Q: How can a binder grip a surface crowded with negative charge? The site is an acidic helix and its flanking loops on a 2Fe-2S ferredoxin-type domain-containing protein from Verrucomicrobiota, and the binder is a nanobody.

Target sequence: MPKVTIMPGNHVAEVEPGTTLLDAGEHAGVDMEAGCFNCSCGTCVAEVISGMENLEEPTPEELDVLDQWNKDPEKYRLTCCVKVVKGDVTITQGH

Starting nanobody: QVQLVESGGGLVQPGGSLRLSCAASGFTFLYYRMNWYRQVPGQGLEWVTSILASGTATYADSVKGRFTVSRDNPKSTVSLQMNSLKPEDTGVYYCMADRRSRPGEEHWGQGTQVTVSS

Folding the sequences together gives this model.
């Protein structure tokens, strides 16, 4: 099962494939930052420290939001809509 | 190697139409905003339109209602449909790719000539 780690604090959850990073963080006991839950506002942005290849590819809609916040999609994802597909992922919640 | 190649320019009478195309390669097209600029004689370089990854587009006031931009993300192409052309639309049209996360990085095509004349 995919393992999602939330930094700081090394909070870990093992989740089913297809779980959003936001839901994984909640399962790890982290009070995750989110605003809209539909990939539109950017409040849920997080830096992917490792495991970007284990996440779904960004949709055009996610890319528009990341671009509005000047966030590089090669380093940042929106936790409210991106799903872990396989393997392990480590993130830090961004502001 | 990054390339943007414009095509579809030509000579057209006032009131006519042209469709420009820009083929992109050498970068992750989906991550970039695509833009059209034009070099109009005597007026310098002018922004015409921009289109985001989702297809959301914005236009300069001078072309709203006459020009329509579109992009085909799987084919890495952007198109500009130009209707109701006027002599003041004459110029060299460039496509350009940028993204806010990499300020200052601009990829430019070589341009295609559009001439609107009777």
């Amino acid at each position: 099962m995919p393992k999602v780690t939330i930094m700081p604090g090394n909070h870990v959850a093992e989740v089913e494939p297809g779980t959003t990073l936001l839901d994984a963080g909640e399962h790890a006991g982290v009070d995750m930052e989110a605003g809209c839950f539909n990939c539109s506002c950017g409040t849920c942005v997080a830096e992917v420290i490792s495991g970007m290849e284990n996440l779904e590819e960004p949709t055009p809609e996610e890319l528009d939001v990341l671009d509005q916040w000047n966030k590089d999609p090669e380093k940042y994802r929106l936790t409210c809509c991106v799903k872990v597909v396989k393997g392990d992922v480590t993130i830090t919640q961004g502001h | 190697q990054v390339q943007l190649v414009e095509s579809g320019g030509g000579l057209v009478q006032p009131g006519g139409s042209l469709r420009l195309s820009c083929a992109a390669s050498g970068f992750t097209f989906l991550y970039y905003r695509m833009n059209w600029y034009r070099q109009v004689p005597g007026q310098g370089l002018e922004w015409v339109t921009s289109i985001l990854a989702s297809g959301t587009a914005t236009y300069a006031d001078s072309v709203k209602g006459r020009f329509t931009v579109s992009r085909d993300n799987p084919k890495s192409t952007v198109s500009l449909q130009m209707n109701s052309l006027k002599p003041e639309d004459t110029g060299v049209y460039y496509c350009m790719a940028d993204r806010r996360s990499r300020p200052g990085e601009e990829h430019w095509g070589q341009g295609t000539q559009v001439t609107v004349s009777s």

A: Carboxylates are costly to pull out of water, so a binder has to repay them with polar partners or find nonpolar surface between them. All structures and changes in binding described here are computed, not measured. Numbering runs sequentially along each chain, with no antibody scheme, and mutations are always in the nanobody. The starting design is the current lead until another surpasses it.

Q: What comes of phenylalanine in place of Leu52, phenylalanine in place of Arg100 and lysine in place of Ser101?

A: Predicted affinity is much lower. In the starting design, Leu52 of CDR2 rests against the target's Asp64, while Arg100 and Ser101 of CDR3 meet its Asp67, Asn70 and Asp72. The mutant has no reliable pose, so the cause is unclear.

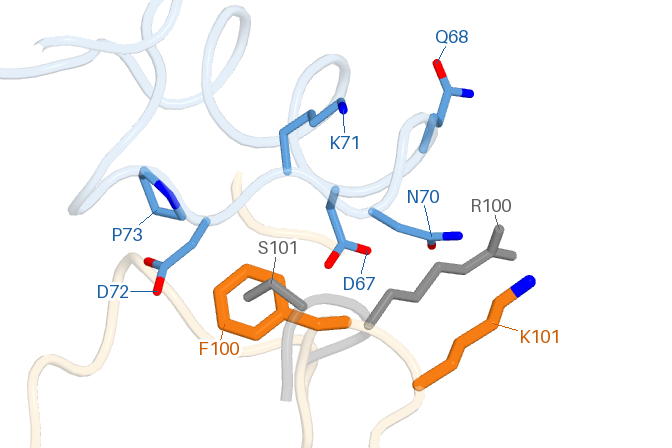
Lysine in place of Ser101 and phenylalanine in place of Arg100, overlaid on the earlier pose, with old side chains gray, new ones orange and target residues, including Asp67 and Asp72, blue. Dashes in these pictures mark polar contacts in a single prediction; the description keeps to bonds found in a majority of the models.

Q: And arginine in place of Ala53, tryptophan in place of Ser54 and arginine in place of Ser101?

A: The modelled interaction gets far weaker, with no dependable pose. Ala53 and Ser54 of CDR2 lie against the target's Pro60 and hydrogen-bond to its Asp64 through their backbones, with serine adding another hydrogen bond. Added positive charge may not make up for crowding there.

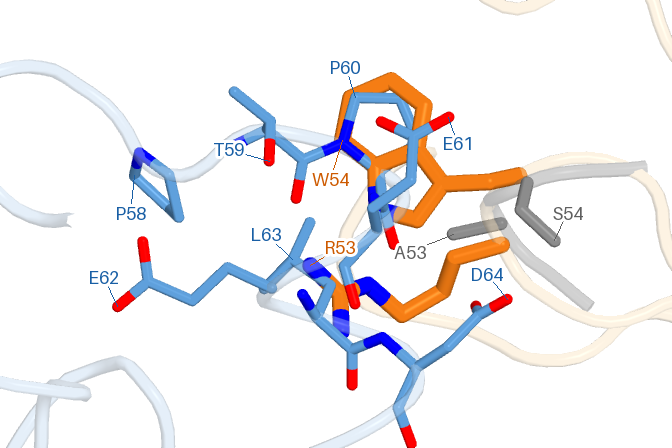
Arginine in place of Ala53 and tryptophan in place of Ser54, overlaid on the earlier pose near the target's Pro60 and Asp64.

Q: What about isoleucine in place of Ala53?

A: Predicted affinity increases, and this design becomes the current lead. Isoleucine keeps the Pro60 contact and the backbone bond to Asp64, and also reaches the target's Leu63. The binder's Ser54 gains contact with Glu61, though its Leu30 loses Pro60 and its Arg99 loses a salt bridge to Glu74. Covering more nonpolar surface probably outweighs those losses.

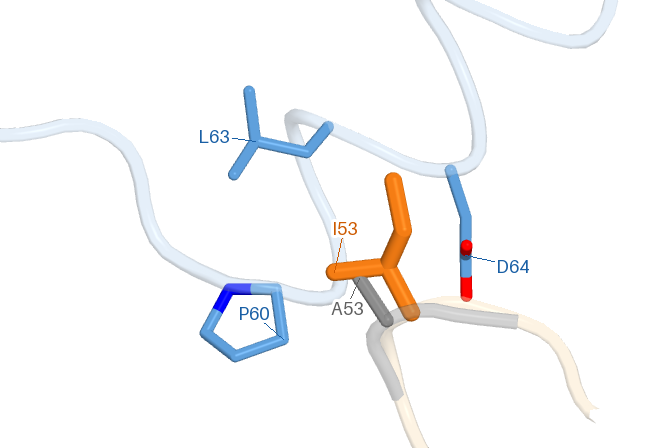
Isoleucine in place of Ala53, beside the target's Pro60, Leu63 and Asp64.

Q: How do aspartate in place of Ile53 and asparagine in place of Ser54 fare?

A: The pair is predicted to be strongly deleterious, and no convincing pose emerges. Aspartate would remove the nonpolar contact with the target's Pro60 and Leu63 and put negative charge near Asp64, although asparagine may share the blame.

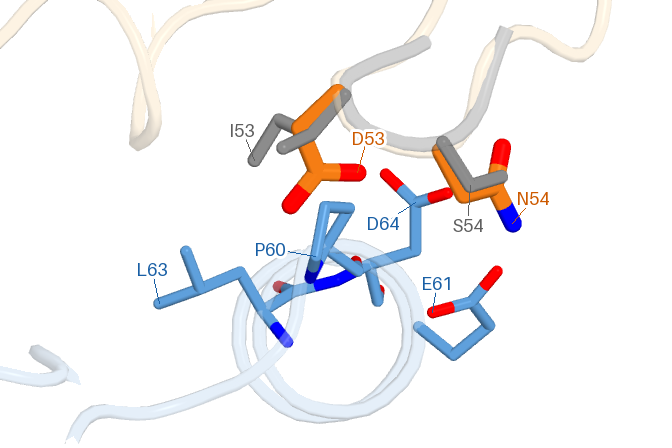
Aspartate in place of Ile53 and asparagine in place of Ser54, overlaid on the earlier pose near the target's Pro60, Leu63 and Asp64.

Q: And tyrosine in place of Ser54 with asparagine in place of Ser101?

A: Predicted affinity decreases sharply, and the pose is uncertain. Tyrosine keeps a hydroxyl, but holds it much farther from the backbone, so it probably cannot reproduce serine's hydrogen bond to the target's Asp64. The effect of the CDR3 mutation cannot be separated.

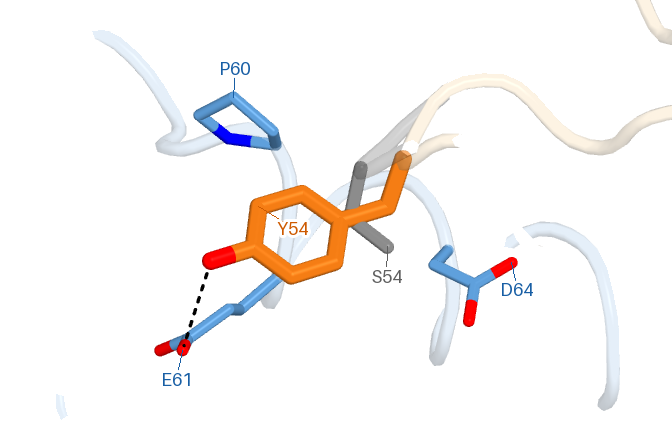
Tyrosine in place of Ser54, with the target's Pro60, Glu61 and Asp64.

Q: What does isoleucine in place of Arg100 do?

A: The modelled interaction gets weaker. Isoleucine retains the backbone bond and packing with the target's Asp67, but misses Gln68 and Asn70, which the longer arginine reaches in the current lead. Neighbouring CDR3 residues pick up contacts, apparently too little to compensate.

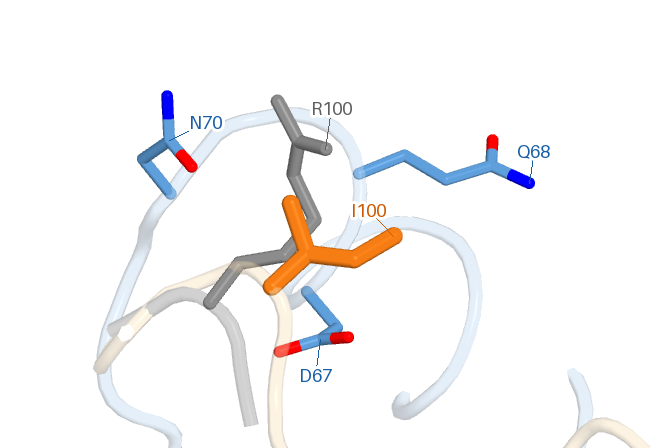
Isoleucine in place of Arg100, with the target's Asp67, Gln68 and Asn70.

Q: What follows from lysine in place of Tyr31 and serine in place of Ile53?

A: Predicted affinity is far lower, without a trustworthy pose. Tyr31 of CDR1 lies on the target's Leu63, Pro73 and Glu74, and Ile53 also covers Leu63. Making both more polar plausibly gives up the grip on this nonpolar patch.

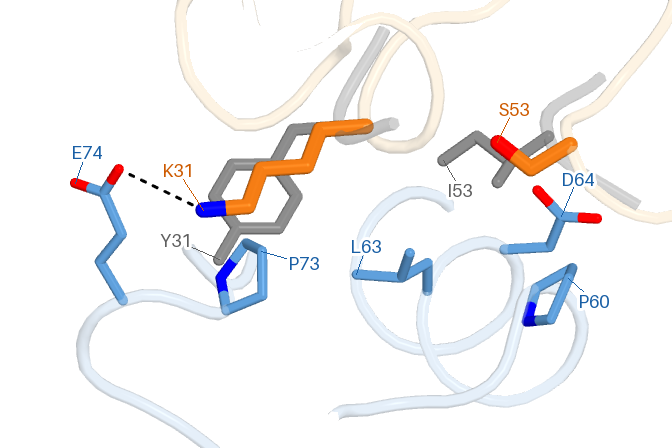
Lysine in place of Tyr31 and serine in place of Ile53, with the target's Pro60, Leu63 and Pro73.

Q: And leucine in place of Tyr31 with asparagine in place of Ser101?

A: This combination is predicted to be highly deleterious. Leucine keeps only the target's Leu63, losing Pro73 and Glu74. Asparagine adds a backbone bond to Asn70 and packs along that target loop, while the binder's Arg100 loses Asn70. The aromatic ring's reach may matter more than these new contacts.

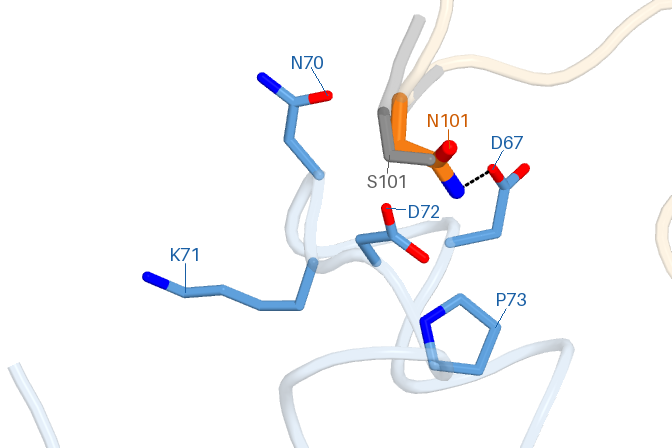
Asparagine in place of Ser101, beside the target's Asn70, Lys71 and Asp72.

Q: What about glycine in place of Ser101?

A: Predicted affinity decreases. Serine packs against the target's Asp72, whereas glycine only grazes that loop. The binder's Arg99 and Arg102 gain salt bridges to Glu74 and Asp72 respectively, so the contacts do not fully explain the decline.

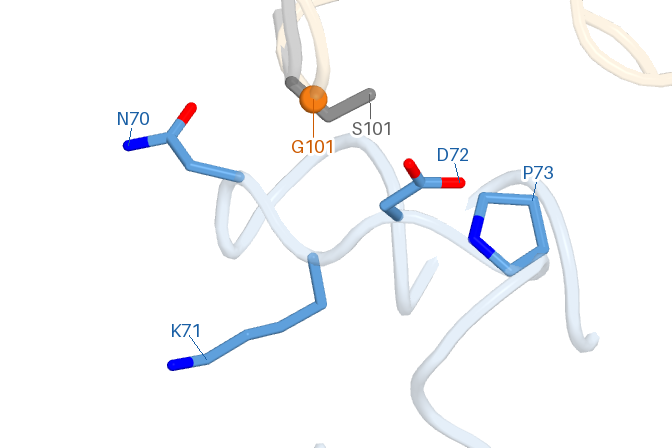
Glycine in place of Ser101, near the target's Asn70, Lys71 and Asp72.

Q: How about methionine in place of Ile53, isoleucine in place of Arg100 and glycine in place of Ser101?

A: Predicted affinity is higher, and all three pass into the current lead. Methionine keeps the earlier contacts and adds packing on the target's Asp64 and Asp67. Ile100 gives up the backbone bond to Asp67 but now reaches Leu63 and Pro73, while Gly101 makes little contact.

In CDR1, Arg33 gains a salt bridge to Asp67, Leu30 regains Pro60, and Tyr31 trades Glu74 for Pro58. Each CDR3 mutation is predicted to be deleterious alone, so the three may cooperate, perhaps with glycine letting the loop resettle. Methionine's own share is unknown.

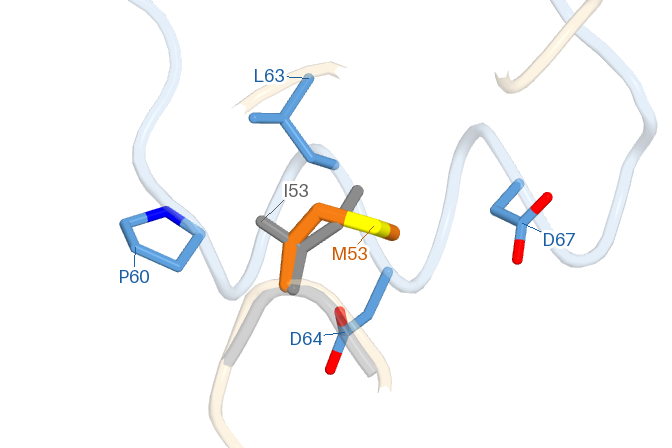
Methionine in place of Ile53, with the target's Pro60, Leu63, Asp64 and Asp67.

Q: What happens with lysine in place of Leu52, aspartate in place of Ser54 and lysine in place of Arg99?

A: The modelled interaction gets much weaker, and no pose is credible. Aspartate would face the target's Glu61 and Asp64, making repulsion a likely contributor. Lysine may also fail to reproduce Arg99's salt bridges from CDR3 to Asp72 and Glu74. No mutation can be singled out.

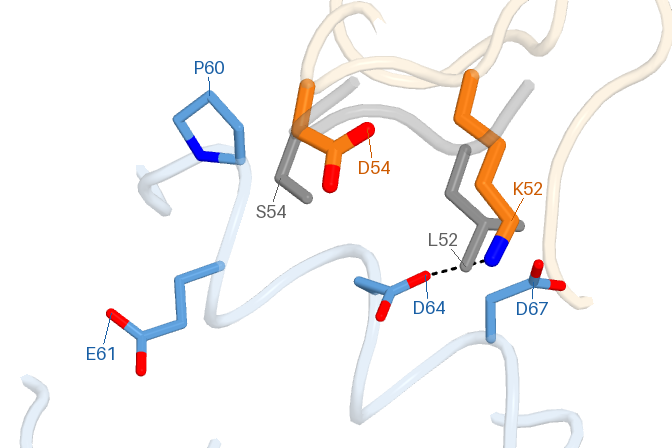
Aspartate in place of Ser54 and lysine in place of Leu52, near the target's Glu61, Asp64 and Asp67.

Q: And asparagine in place of Tyr31, glycine in place of Arg99 and valine in place of Pro103?

A: Predicted affinity decreases steeply, leaving the pose unresolved. The design removes both the ring covering the target's Pro58, Leu63 and Pro73 and a charge pairing with Asp72 and Glu74. Pro103 only brushes the target's Asn70, but may help shape CDR3.

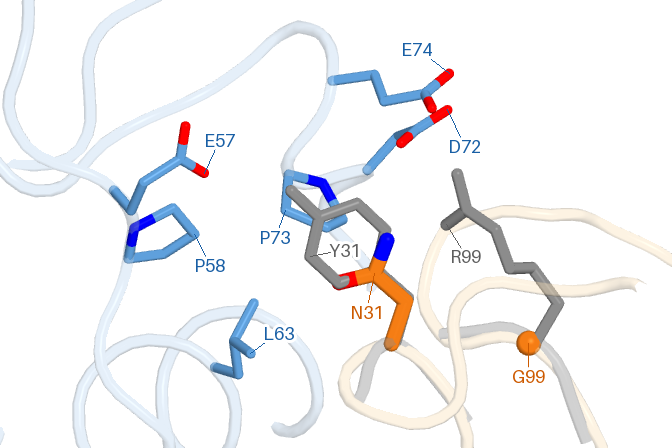
Asparagine in place of Tyr31 and glycine in place of Arg99, overlaid on the earlier pose near the target's Leu63, Asp72, Pro73 and Glu74.

Q: What of histidine in place of Tyr32 and lysine in place of Leu52?

A: These are predicted to be beneficial together, and both join the current lead. The contacts do not show why: position 32 in CDR1 has no lasting target contact either way, and lysine packs against the target's Asp64 as leucine does. Its positive charge may suit the acidic surroundings, though no salt bridge appears.

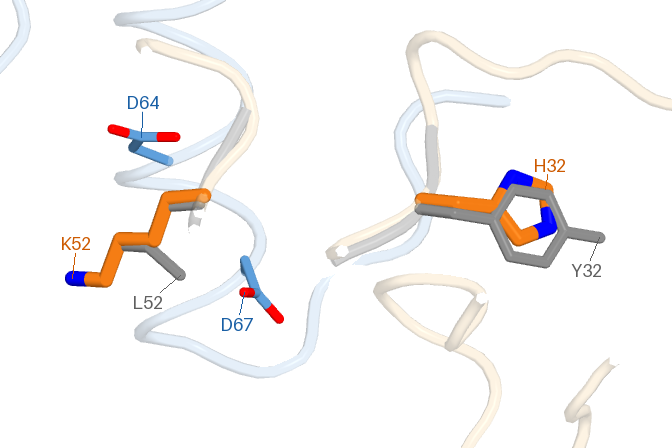
Lysine in place of Leu52 and histidine in place of Tyr32, with the target's Asp64 and Asp67.

Q: And leucine in place of Tyr31, tyrosine in place of Gly101 and valine in place of Arg102?

A: Predicted affinity is much lower. Leucine loses the target's Pro58 and Pro73, and valine loses Arg102's salt bridges from CDR3 to Asp72 and Glu74. Tyr101 packs on Asp72 and Pro73, but the binder's Arg99 loses its Asp72 bridge and Ile100 leaves Leu63. The new ring seems a poor exchange for all this.

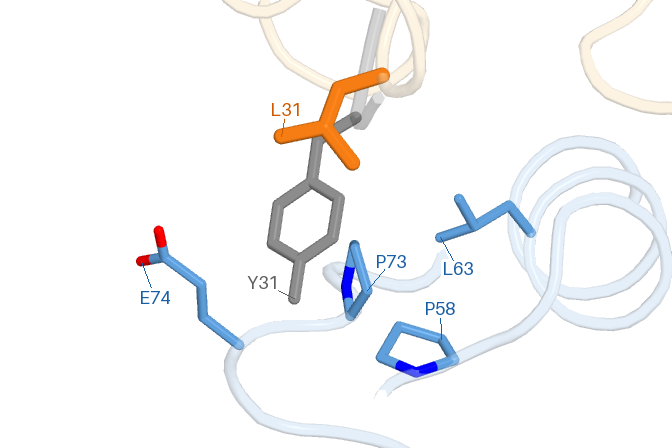
Leucine in place of Tyr31, with the target's Pro58, Leu63 and Pro73.

Q: What does tryptophan in place of Leu30 do?

A: The modelled interaction gets weaker. Leucine, in CDR1, sits against the target's Pro60 and Leu63, whereas tryptophan only skims Leu63. The large, rigid ring probably cannot settle into the same space.

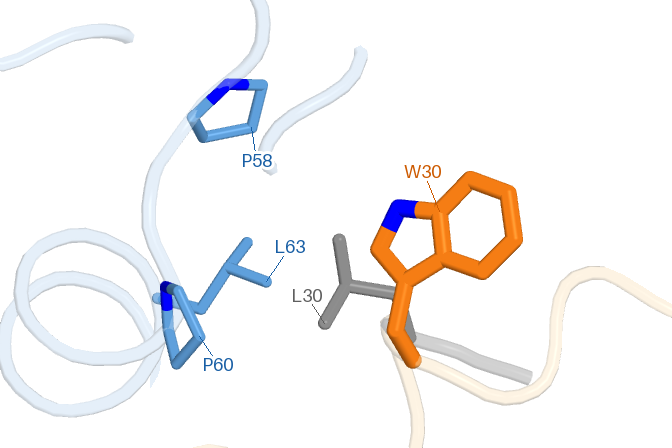
Tryptophan in place of Leu30, near the target's Pro58, Pro60 and Leu63.

Q: And isoleucine in place of Leu30 with tryptophan in place of Arg99?

A: Predicted affinity decreases greatly. Isoleucine keeps leucine's contacts with the target. Tryptophan hydrogen-bonds to Asp72 and packs on Glu74, but cannot form arginine's salt bridges. Lost charge pairing is the likelier cause, although the mutations come together.

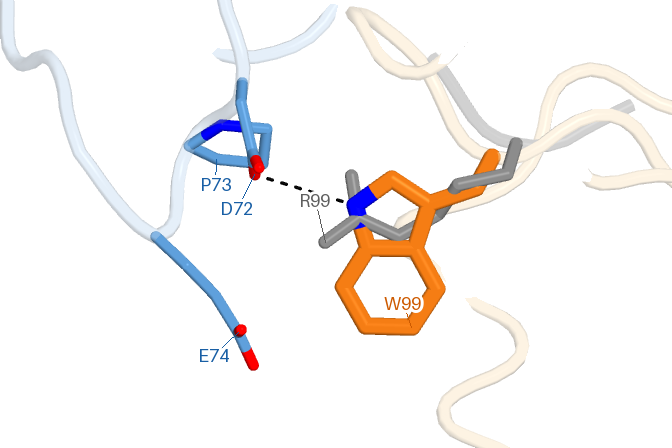
Tryptophan in place of Arg99, with the target's Asp72, Pro73 and Glu74.

Q: How do serine in place of Tyr31, leucine in place of Met53 and proline in place of Ser54 fare?

A: The set is predicted to be severely deleterious, with no reliable pose. Serine lacks the ring's breadth, and leucine has less reach than methionine. Proline has neither a hydroxyl nor a backbone NH to offer the target's Asp64. Any of these could contribute.

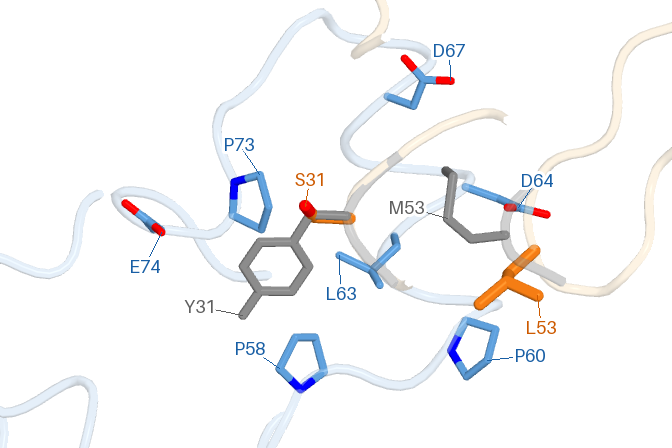
Leucine in place of Met53 and serine in place of Tyr31, overlaid on the earlier pose near the target's Pro60, Leu63 and Pro73.

Q: What about phenylalanine in place of Ile100?

A: Predicted affinity is far lower. Isoleucine packs among the target's Leu63, Asp67 and Pro73, while phenylalanine loses all three and meets only Asn70. Shape appears to matter here as well as hydrophobicity.

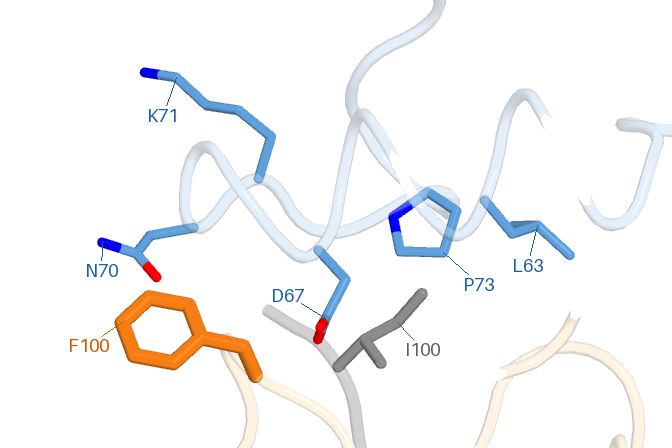
Phenylalanine in place of Ile100, with the target's Leu63, Asp67, Asn70 and Pro73.

Q: Which design is best overall?

A: The one carrying His32, Lys52, Met53, Ile100 and Gly101. Its predicted affinity is much higher than the starting design's, and its interface is modelled with confidence.

Final nanobody: QVQLVESGGGLVQPGGSLRLSCAASGFTFLYHRMNWYRQVPGQGLEWVTSIKMSGTATYADSVKGRFTVSRDNPKSTVSLQMNSLKPEDTGVYYCMADRIGRPGEEHWGQGTQVTVSS

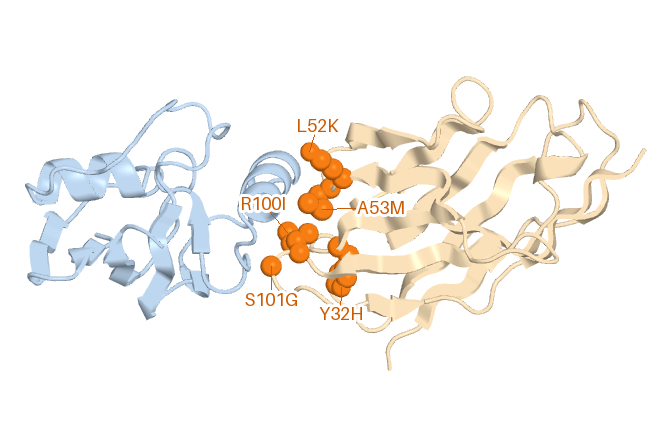
The whole final complex, with the target pale blue, the binder pale orange and side chains that differ from the start as orange spheres.

Q: What does this target want from a binder?

A: The predictions favor well-fitted cover for the target's Pro58, Pro60, Leu63 and Pro73. The binder supplies it with leucine at 30, an aromatic ring at 31, a flexible nonpolar chain at 53 and isoleucine at 100, the last favored alongside Met53 and Gly101. Around this patch they favor partners for the target's acids: Ser54 and the CDR2 backbone for Asp64, Arg33 for Asp67, and Arg99 and Arg102 for Asp72 and Glu74. Lys52 and His32 are supported only as a pair.

They argue against tryptophan at 30 and phenylalanine at 100. On the less direct evidence of combined mutations, they also argue against acidic side chains at 53 or 54, and against giving up Tyr31, Ser54 or the salt-bridging arginines of CDR3.